# Designing a minibinder for a Streptomyces ANTAR domain protein

This site on a Streptomyces ANTAR domain-containing protein mixes nonpolar helical surface with polar and charged groups. A binder has to cover the former without stripping water from the latter and leaving them unpaired. The binder here is a 63-residue helical miniprotein. All structures and binding effects described are computed, not measured.

Target sequence: MELERKVSQLERAVESHAAVDQAIGIVVAVGKLTPDQGWTVLRETSQHTNTKLSRIADMIVAWGCAGDLPEEIRRELDASLARAQAKSNCAEAPG

Starting binder: SMSPEERHKETVRQQARIIVRLLRKFGESPEEIRRLAKEALKVHRPDERFIEDLIEEALRELQ

Predicted structure:
């Protein structure tokens, strides 16, 4: 019982970290961003919606599987993507 | 039960499906999907052959 409970806790921790990594990859691909920018987008979306980072990640992964992203989350994601892309353009000449 | 390596491969396979599906939903061409998905998946694994195989599998599933 105690060992089985510890194994379950470790598995959830690994899956939570994996979901964040998956969400970064998704955001990087969709936004054509660098990994650092993808992380920033995820964090900003979490902050602006007052939603835990791991939950944002789960929602983005589920969105890719077959679901829809809640409109409020999608709006903030799009806003953060736009900010990240604009900062990239300011940091280097638009080409 | 799966080994850590096998679980990692399953995670990358699922990631490839998600990325390909979303990029198609956004209207990207298959060639752009291959390029964008390959770049995104390199974060998880450096083996390009493995990544390319997963992307082709995901594109086939969408037909």
């Amino acid at each position: 019982m105690e060992l089985e409970r510890k194994v379950s806790q470790l598995e959830r921790a690994v899956e939570s970290h994996a979901a964040v990594d998956q969400a970064i990859g998704i955001v990087v691909a969709v936004g054509k961003l660098t990994p650092d920018q993808g992380w920033t987008v995820l964090r900003e979306t979490s902050q602006h919606t007052n939603t835990k980072l791991s939950r944002i990640a789960d929602m983005i992964v589920a969105w890719g599987c077959a679901g829809d992203l809640p409109e409020e989350i999608r709006r903030e994601l799009d806003a953060s993507l736009a900010r990240a892309q604009a900062k990239s353009n300011c940091a280097e000449a638009p080409g | 039960s799966m080994s850590p390596e096998e679980r990692h491969k399953e995670t990358v396979r699922q990631q490839a499906r998600i990325i390909v599906r979303l990029l198609r939903k956004f209207g990207e061409s298959p060639e752009e999907i291959r390029r964008l998905a390959k770049e995104a998946l390199k974060v998880h694994r450096p083996d390009e052959r493995f990544i390319e195989d997963l992307i082709e599998e995901a594109l086939r599933e969408l037909q």

Each mutant is built on the best design so far, initially the starting binder, and compared with it. Mutations are always in the binder and carry forward only where stated.

## Helix 1 and the nonpolar patch

The first mutant combines I18->F, K25->E and H44->N. I18 rests on target I26, G64 and C65, K25 forms a salt bridge with target D68, and H44 grazes target D21. The set is predicted to be strongly deleterious. No reliable binding geometry emerges; the ring may be too bulky, and the glutamate may repel D68.

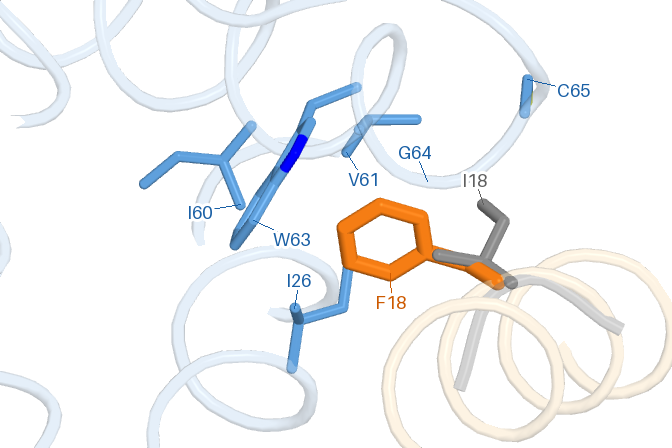
I18->F overlaid on the earlier pose, with the old side chain gray, the new one orange, and target residues including I26, G64 and C65 blue. The close-ups each come from a single predicted structure, whose polar contacts are dashed; the text follows the consensus of the predictions, so the two can differ.

Q15->F, L22->T and F26->M come next. Q15 hydrogen-bonds to the backbone of target Q22, L22 lies against target W63 and G64, and F26 meets target V30, W63 and R74. Predicted affinity is lower. The complex is poorly defined, but phenylalanine cannot supply that hydrogen bond, which may contribute.

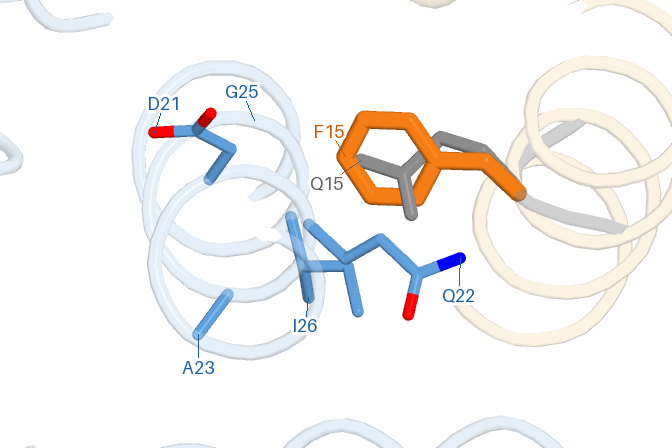
Q15->F overlaid on the earlier pose, near target Q22, G25 and I26.

Another mutant carries I18->L, R21->L, F26->L and H44->R. R21 hydrogen-bonds to the backbone of target C65, which I18 also touches, while F26 and H44 lie by target W63 and D21, respectively. The combination is computed to be unfavorable. New contacts are uncertain; altered shape or the missing hydrogen bond could matter.

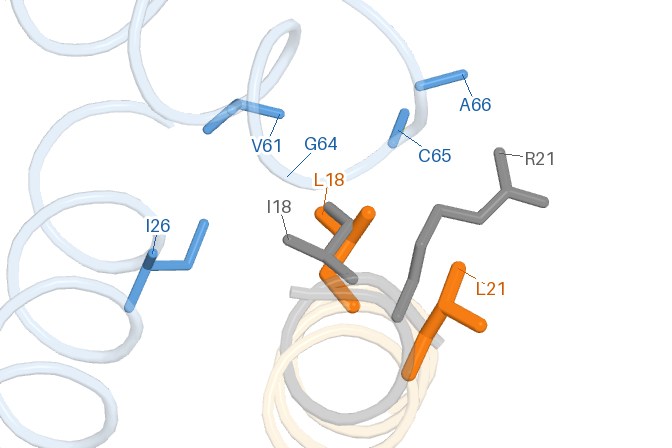
I18->L and R21->L beside target I26, G64 and C65.

I19->F and L23->F place rings where I19 meets target I26 and L23 meets target A29 and V30. The pair is expected to hurt binding. The binder finds no clear placement, perhaps because the larger side chains hold the helices apart.

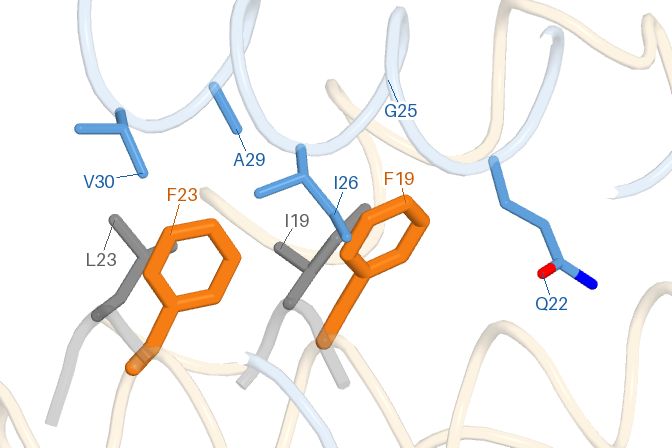
I19->F and L23->F with target I26, A29 and V30.

I18->S, K25->Q and V43->Y alter the contact with target I26, the salt bridge to target D68 and a light touch on target P35, respectively. They are predicted to destabilize the complex. Its geometry is unresolved, though serine plausibly covers too little nonpolar surface.

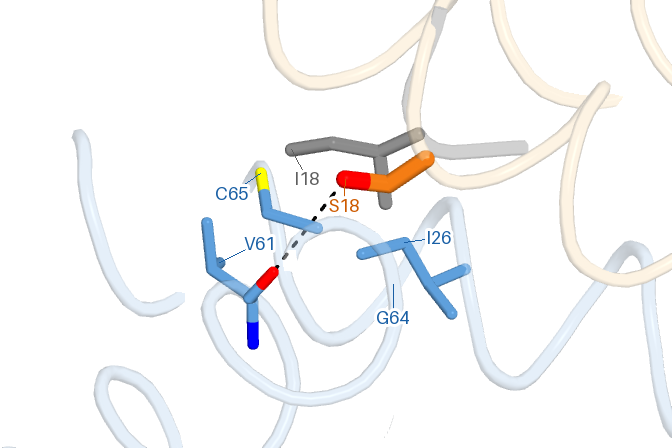
I18->S near target I26, V61, G64 and C65.

In Q14->Y, L22->F and L36->T, the glutamine has no steady partner, L22 touches target W63 and G64, and L36 leans on target K32. Predicted affinity falls. With no dependable structure, a poorer fit at either leucine position is only a guess.

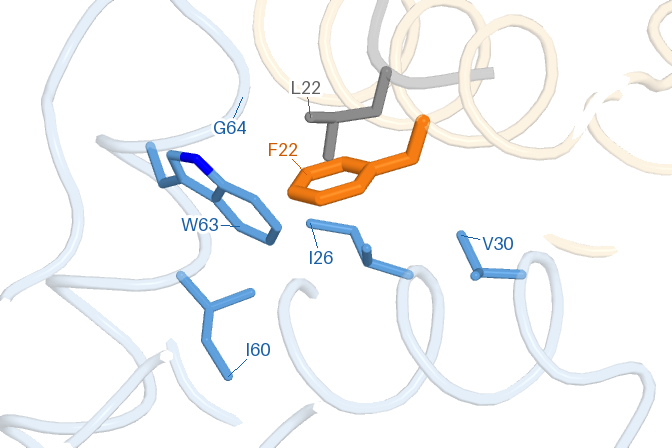
L22->F among target V30, W63 and G64.

Q15->I, L22->S, L23->K and E28->S replace the hydrogen bond to target Q22, the leucines covering target W63, G64, A29 and V30, and a salt bridge to target K32. The result is computed to be highly unfavorable. Contacts cannot be assigned, but making both leucines polar probably weakens hydrophobic burial.

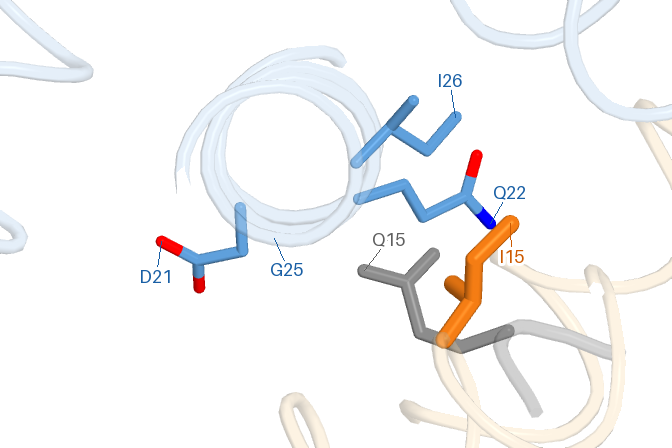
Q15->I beside target D21, Q22 and I26.

I18->E, I19->F, L22->F and H44->L change both isoleucines on target I26, the leucine on target W63 and the histidine near target D21. This mutant is predicted to be deleterious. Its placement is uncertain, with a buried carboxylate and crowded rings as possible causes.

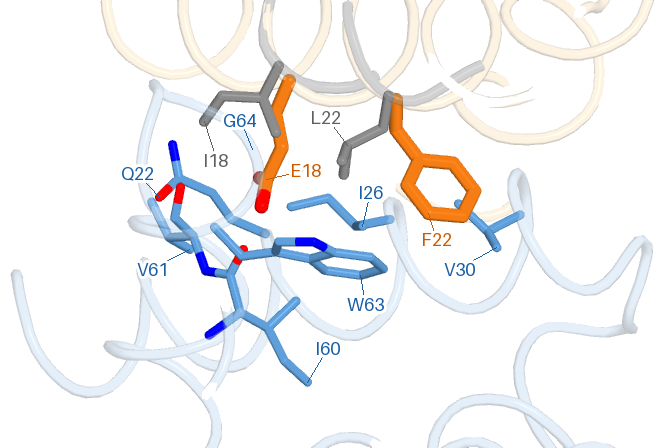
L22->F and I18->E overlaid on the earlier pose, near target I26, W63 and G64.

## The end of helix 1, the loop and helix 2

L23->N and E28->Y affect the contact with target A29 and V30 and the salt bridge to target K32. Together they are expected to hurt. No trustworthy pose results; an amide may be a poor partner for those nonpolar side chains.

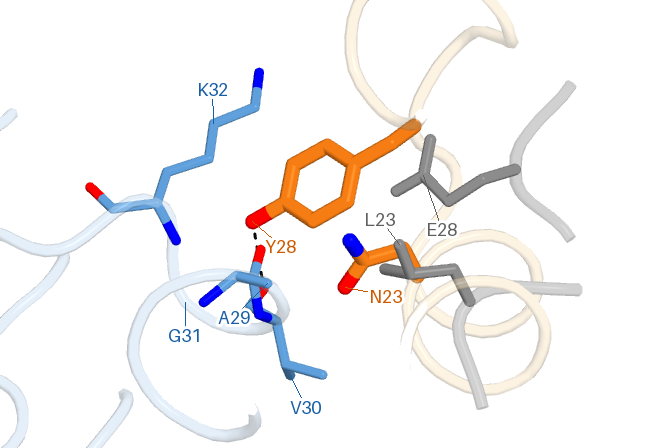
E28->Y and L23->N with target A29, V30 and K32.

I18->M, L22->Q, F26->N and L36->F replace residues touching target I26, W63, V30 and K32, respectively. Predicted affinity is lower. The binding mode is unclear, although two new amides facing a largely nonpolar surface could be costly to dehydrate.

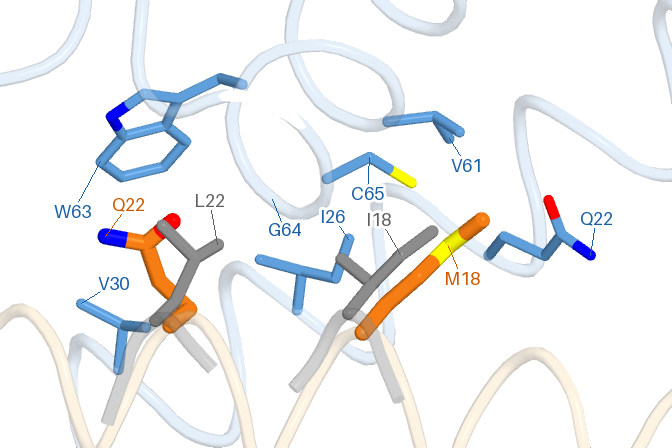
I18->M and L22->Q near target I26, W63 and G64.

R7->W, L23->Q, F26->Y and A40->F are made together. R7 has no lasting contact, L23 and A40 both touch target A29, and F26 reaches target V30, W63 and R74. The set is computed to be unfavorable. It gives no firm structure; a ring at position 40 may not fit, or glutamine may cover A29 poorly.

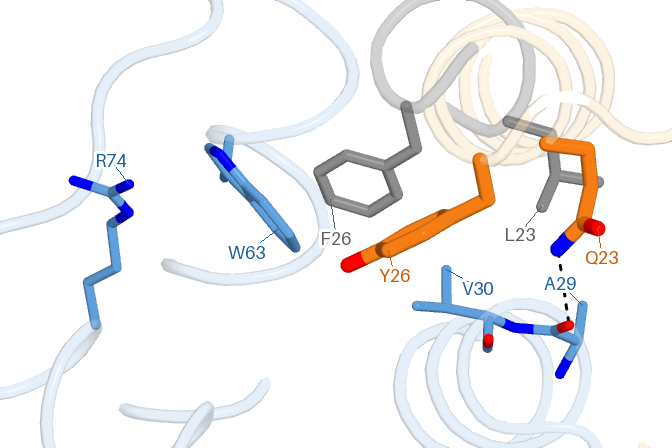
F26->Y and L23->Q beside target A29, V30, W63 and R74.

R7->E and R21->W replace two arginines, of which only R21 steadily touches the target, at C65. They are predicted to destabilize the complex. Contacts are unresolved, leaving the lost backbone hydrogen bond, added bulk and more negative charge as candidate explanations.

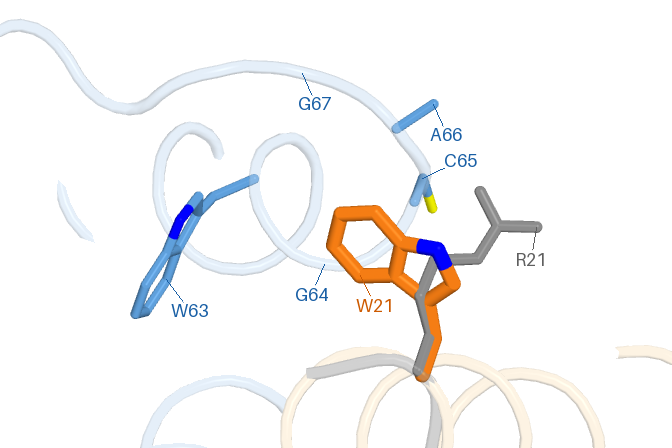
R21->W overlaid on the earlier pose, near target G64, C65 and A66.

The next mutant combines F26->R, E28->K, E39->K and A40->G. Beforehand, F26 touches target V30, W63 and R74, E28 pairs with target K32, E39 has no steady partner, and A40 sits on target A29. The set is predicted to be strongly beneficial and becomes the best design so far.

K39 now lies along target V28 and hydrogen-bonds to the backbone of target L33, while G40 skims target G25, V28 and A29. L22 gains target V30 and V43 gains target V28 and P35, although L23 loses target A29. R26 keeps only V30, and K28 sits near the like-charged target K32. Glycine may let helix 2 settle closer while K39 anchors it, but no single mutation can be credited.

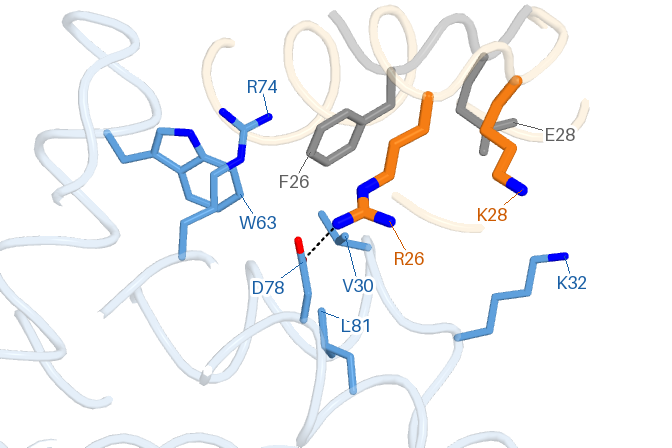
F26->R and E28->K with target V30, K32, W63 and R74.

## Packing across both helices

On this new background come I19->L, L22->E, E32->I and L36->I. I19 touches target I26 and A29, L22 covers target V30, W63 and G64, and target K32 pairs with E32 and rests against L36. Predicted affinity is much lower. No convincing complex forms, and a charge in the nonpolar setting of position 22 is a likely contributor.

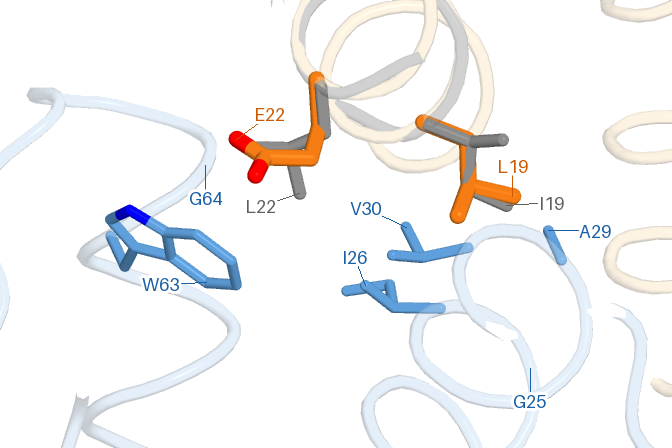
L22->E and I19->L overlaid on the earlier pose, near target I26, V30 and W63.

I18->L and K39->R exchange the isoleucine on target I26, V61, G64 and C65 and the lysine on target V28 and L33. The pair is computed to be highly unfavorable. R39 preserves the lysine's contacts, whereas L18 loses I26 and V61. This suggests that isoleucine's branching matters, though the arginine may also carry a cost.

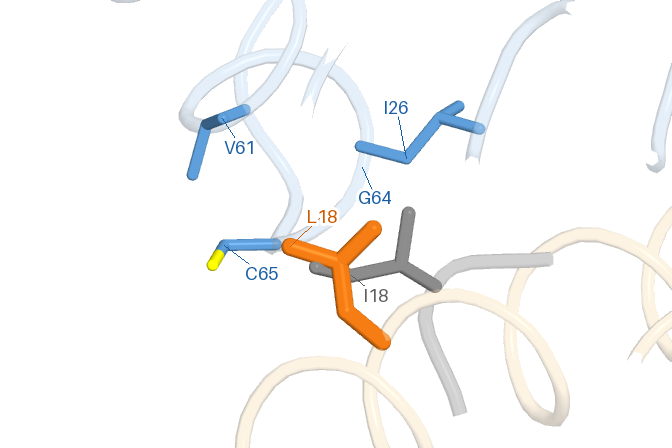
I18->L beside target I26, V61, G64 and C65.

## The polar edges and their neighbors

Q15->N and K39->I change the side chains that hydrogen-bond to the target backbone at Q22 and L33. They are predicted to stabilize the complex, and both carry forward. N15 keeps its hydrogen bond, while I39 only brushes target V28 and L33. I19 gains target G25, V43 trades target V28 for D21 and I24, and R21 loses a hydrogen bond to target G64. The shorter amide may draw the binder closer, offsetting those losses.

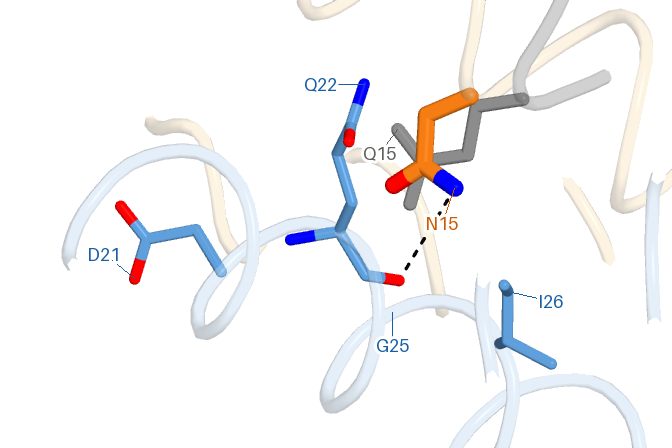
Q15->N near target D21, Q22, G25 and I26.

N15->D and L36->Y then alter the hydrogen bond to target Q22 and the contact with target K32. The mutant is predicted to be strongly deleterious. Both new residues still touch their partners, but the hydrogen bond disappears. A likely reason is that aspartate cannot donate to a backbone carbonyl and brings negative charge near target D21, although the tyrosine may share responsibility.

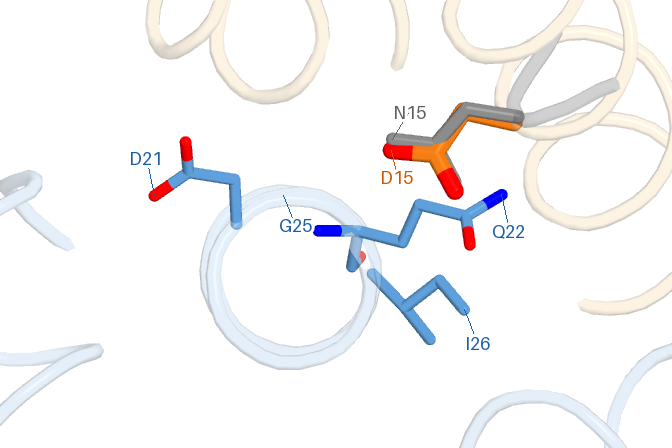
N15->D with target D21, Q22, G25 and I26.

S3->D, A16->S and I39->K change two residues without steady contacts and one lightly touching target V28 and L33. Predicted affinity is higher, and all three enter the best design so far. K39 regains its packing on V28 and hydrogen bond to L33, while I19 loses target G25. D3 and S16 make no steady contacts, so the lysine is the likeliest contributor, though it is not tested alone.

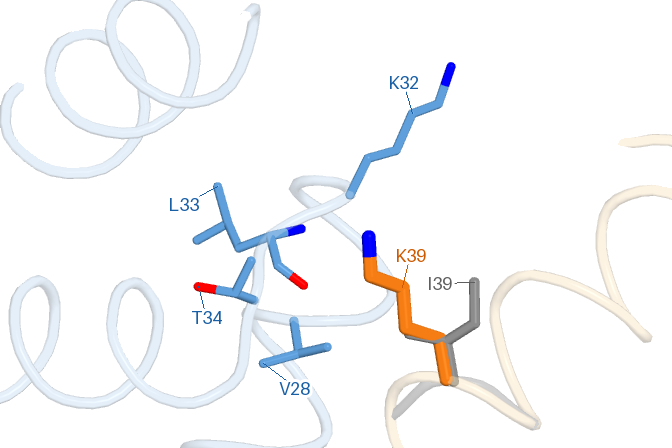
I39->K beside target V28, K32, L33 and T34.

Q14->M, L22->K, R26->H and K28->Y are applied together. Q14 by now hydrogen-bonds to target Q22, L22 covers target V30, W63 and G64, R26 also touches V30, and K28 lies near target K32. The set is expected to hurt greatly. Its pose is indeterminate; burying a lysine and losing the hydrogen bond may outweigh any relief of charge repulsion.

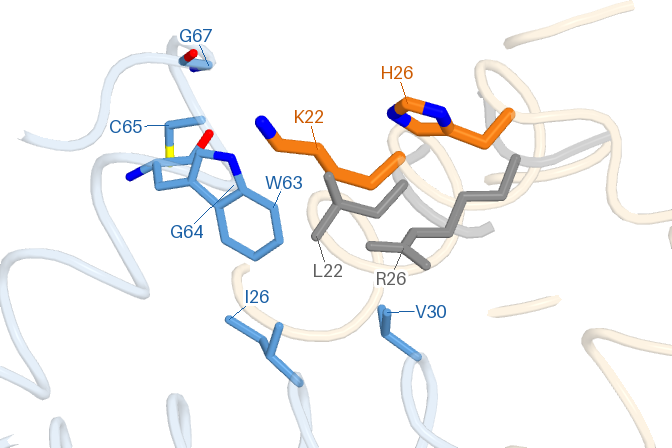
L22->K and R26->H overlaid on the earlier pose, near target V30, W63 and G64.

## The whole interface

The best design overall carries S3->D, Q15->N, A16->S, F26->R, E28->K, E39->K and A40->G. Its predicted affinity is much higher than the starting binder's, and its interface is modelled with confidence.

Final binder: SMDPEERHKETVRQNSRIIVRLLRKRGKSPEEIRRLAKKGLKVHRPDERFIEDLIEEALRELQ

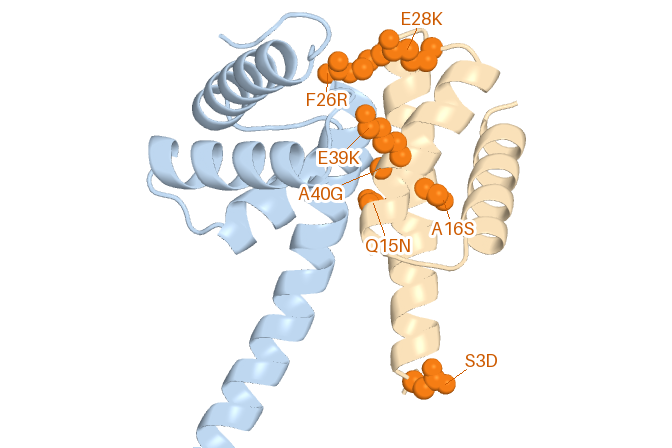
The final complex, with the target pale blue, the binder pale orange, and side chains that differ from the start as orange spheres.

The predictions favor an aliphatic face on helix 1: I18 and I19 against target I26, L22 over target V30, W63 and G64, and L23 on target A29 and V30. Beside it, they favor a neutral hydrogen-bond donor at position 15, with asparagine joining T11 and Q14 around target Q22.

On helix 2, they favor lysine at 39 reaching the backbone of target L33 and a very small residue at 40, with L36 on target K32 and V43 and H44 near target D21. Neither an aromatic residue at 26 nor a salt bridge from 28 appears essential.

Because every mutant combines several mutations, these preferences are inferences. The predictions argue against rings, charges or polar groups on the aliphatic face, against losing the donor at 15, and against assuming that leucine can stand in for isoleucine at 18.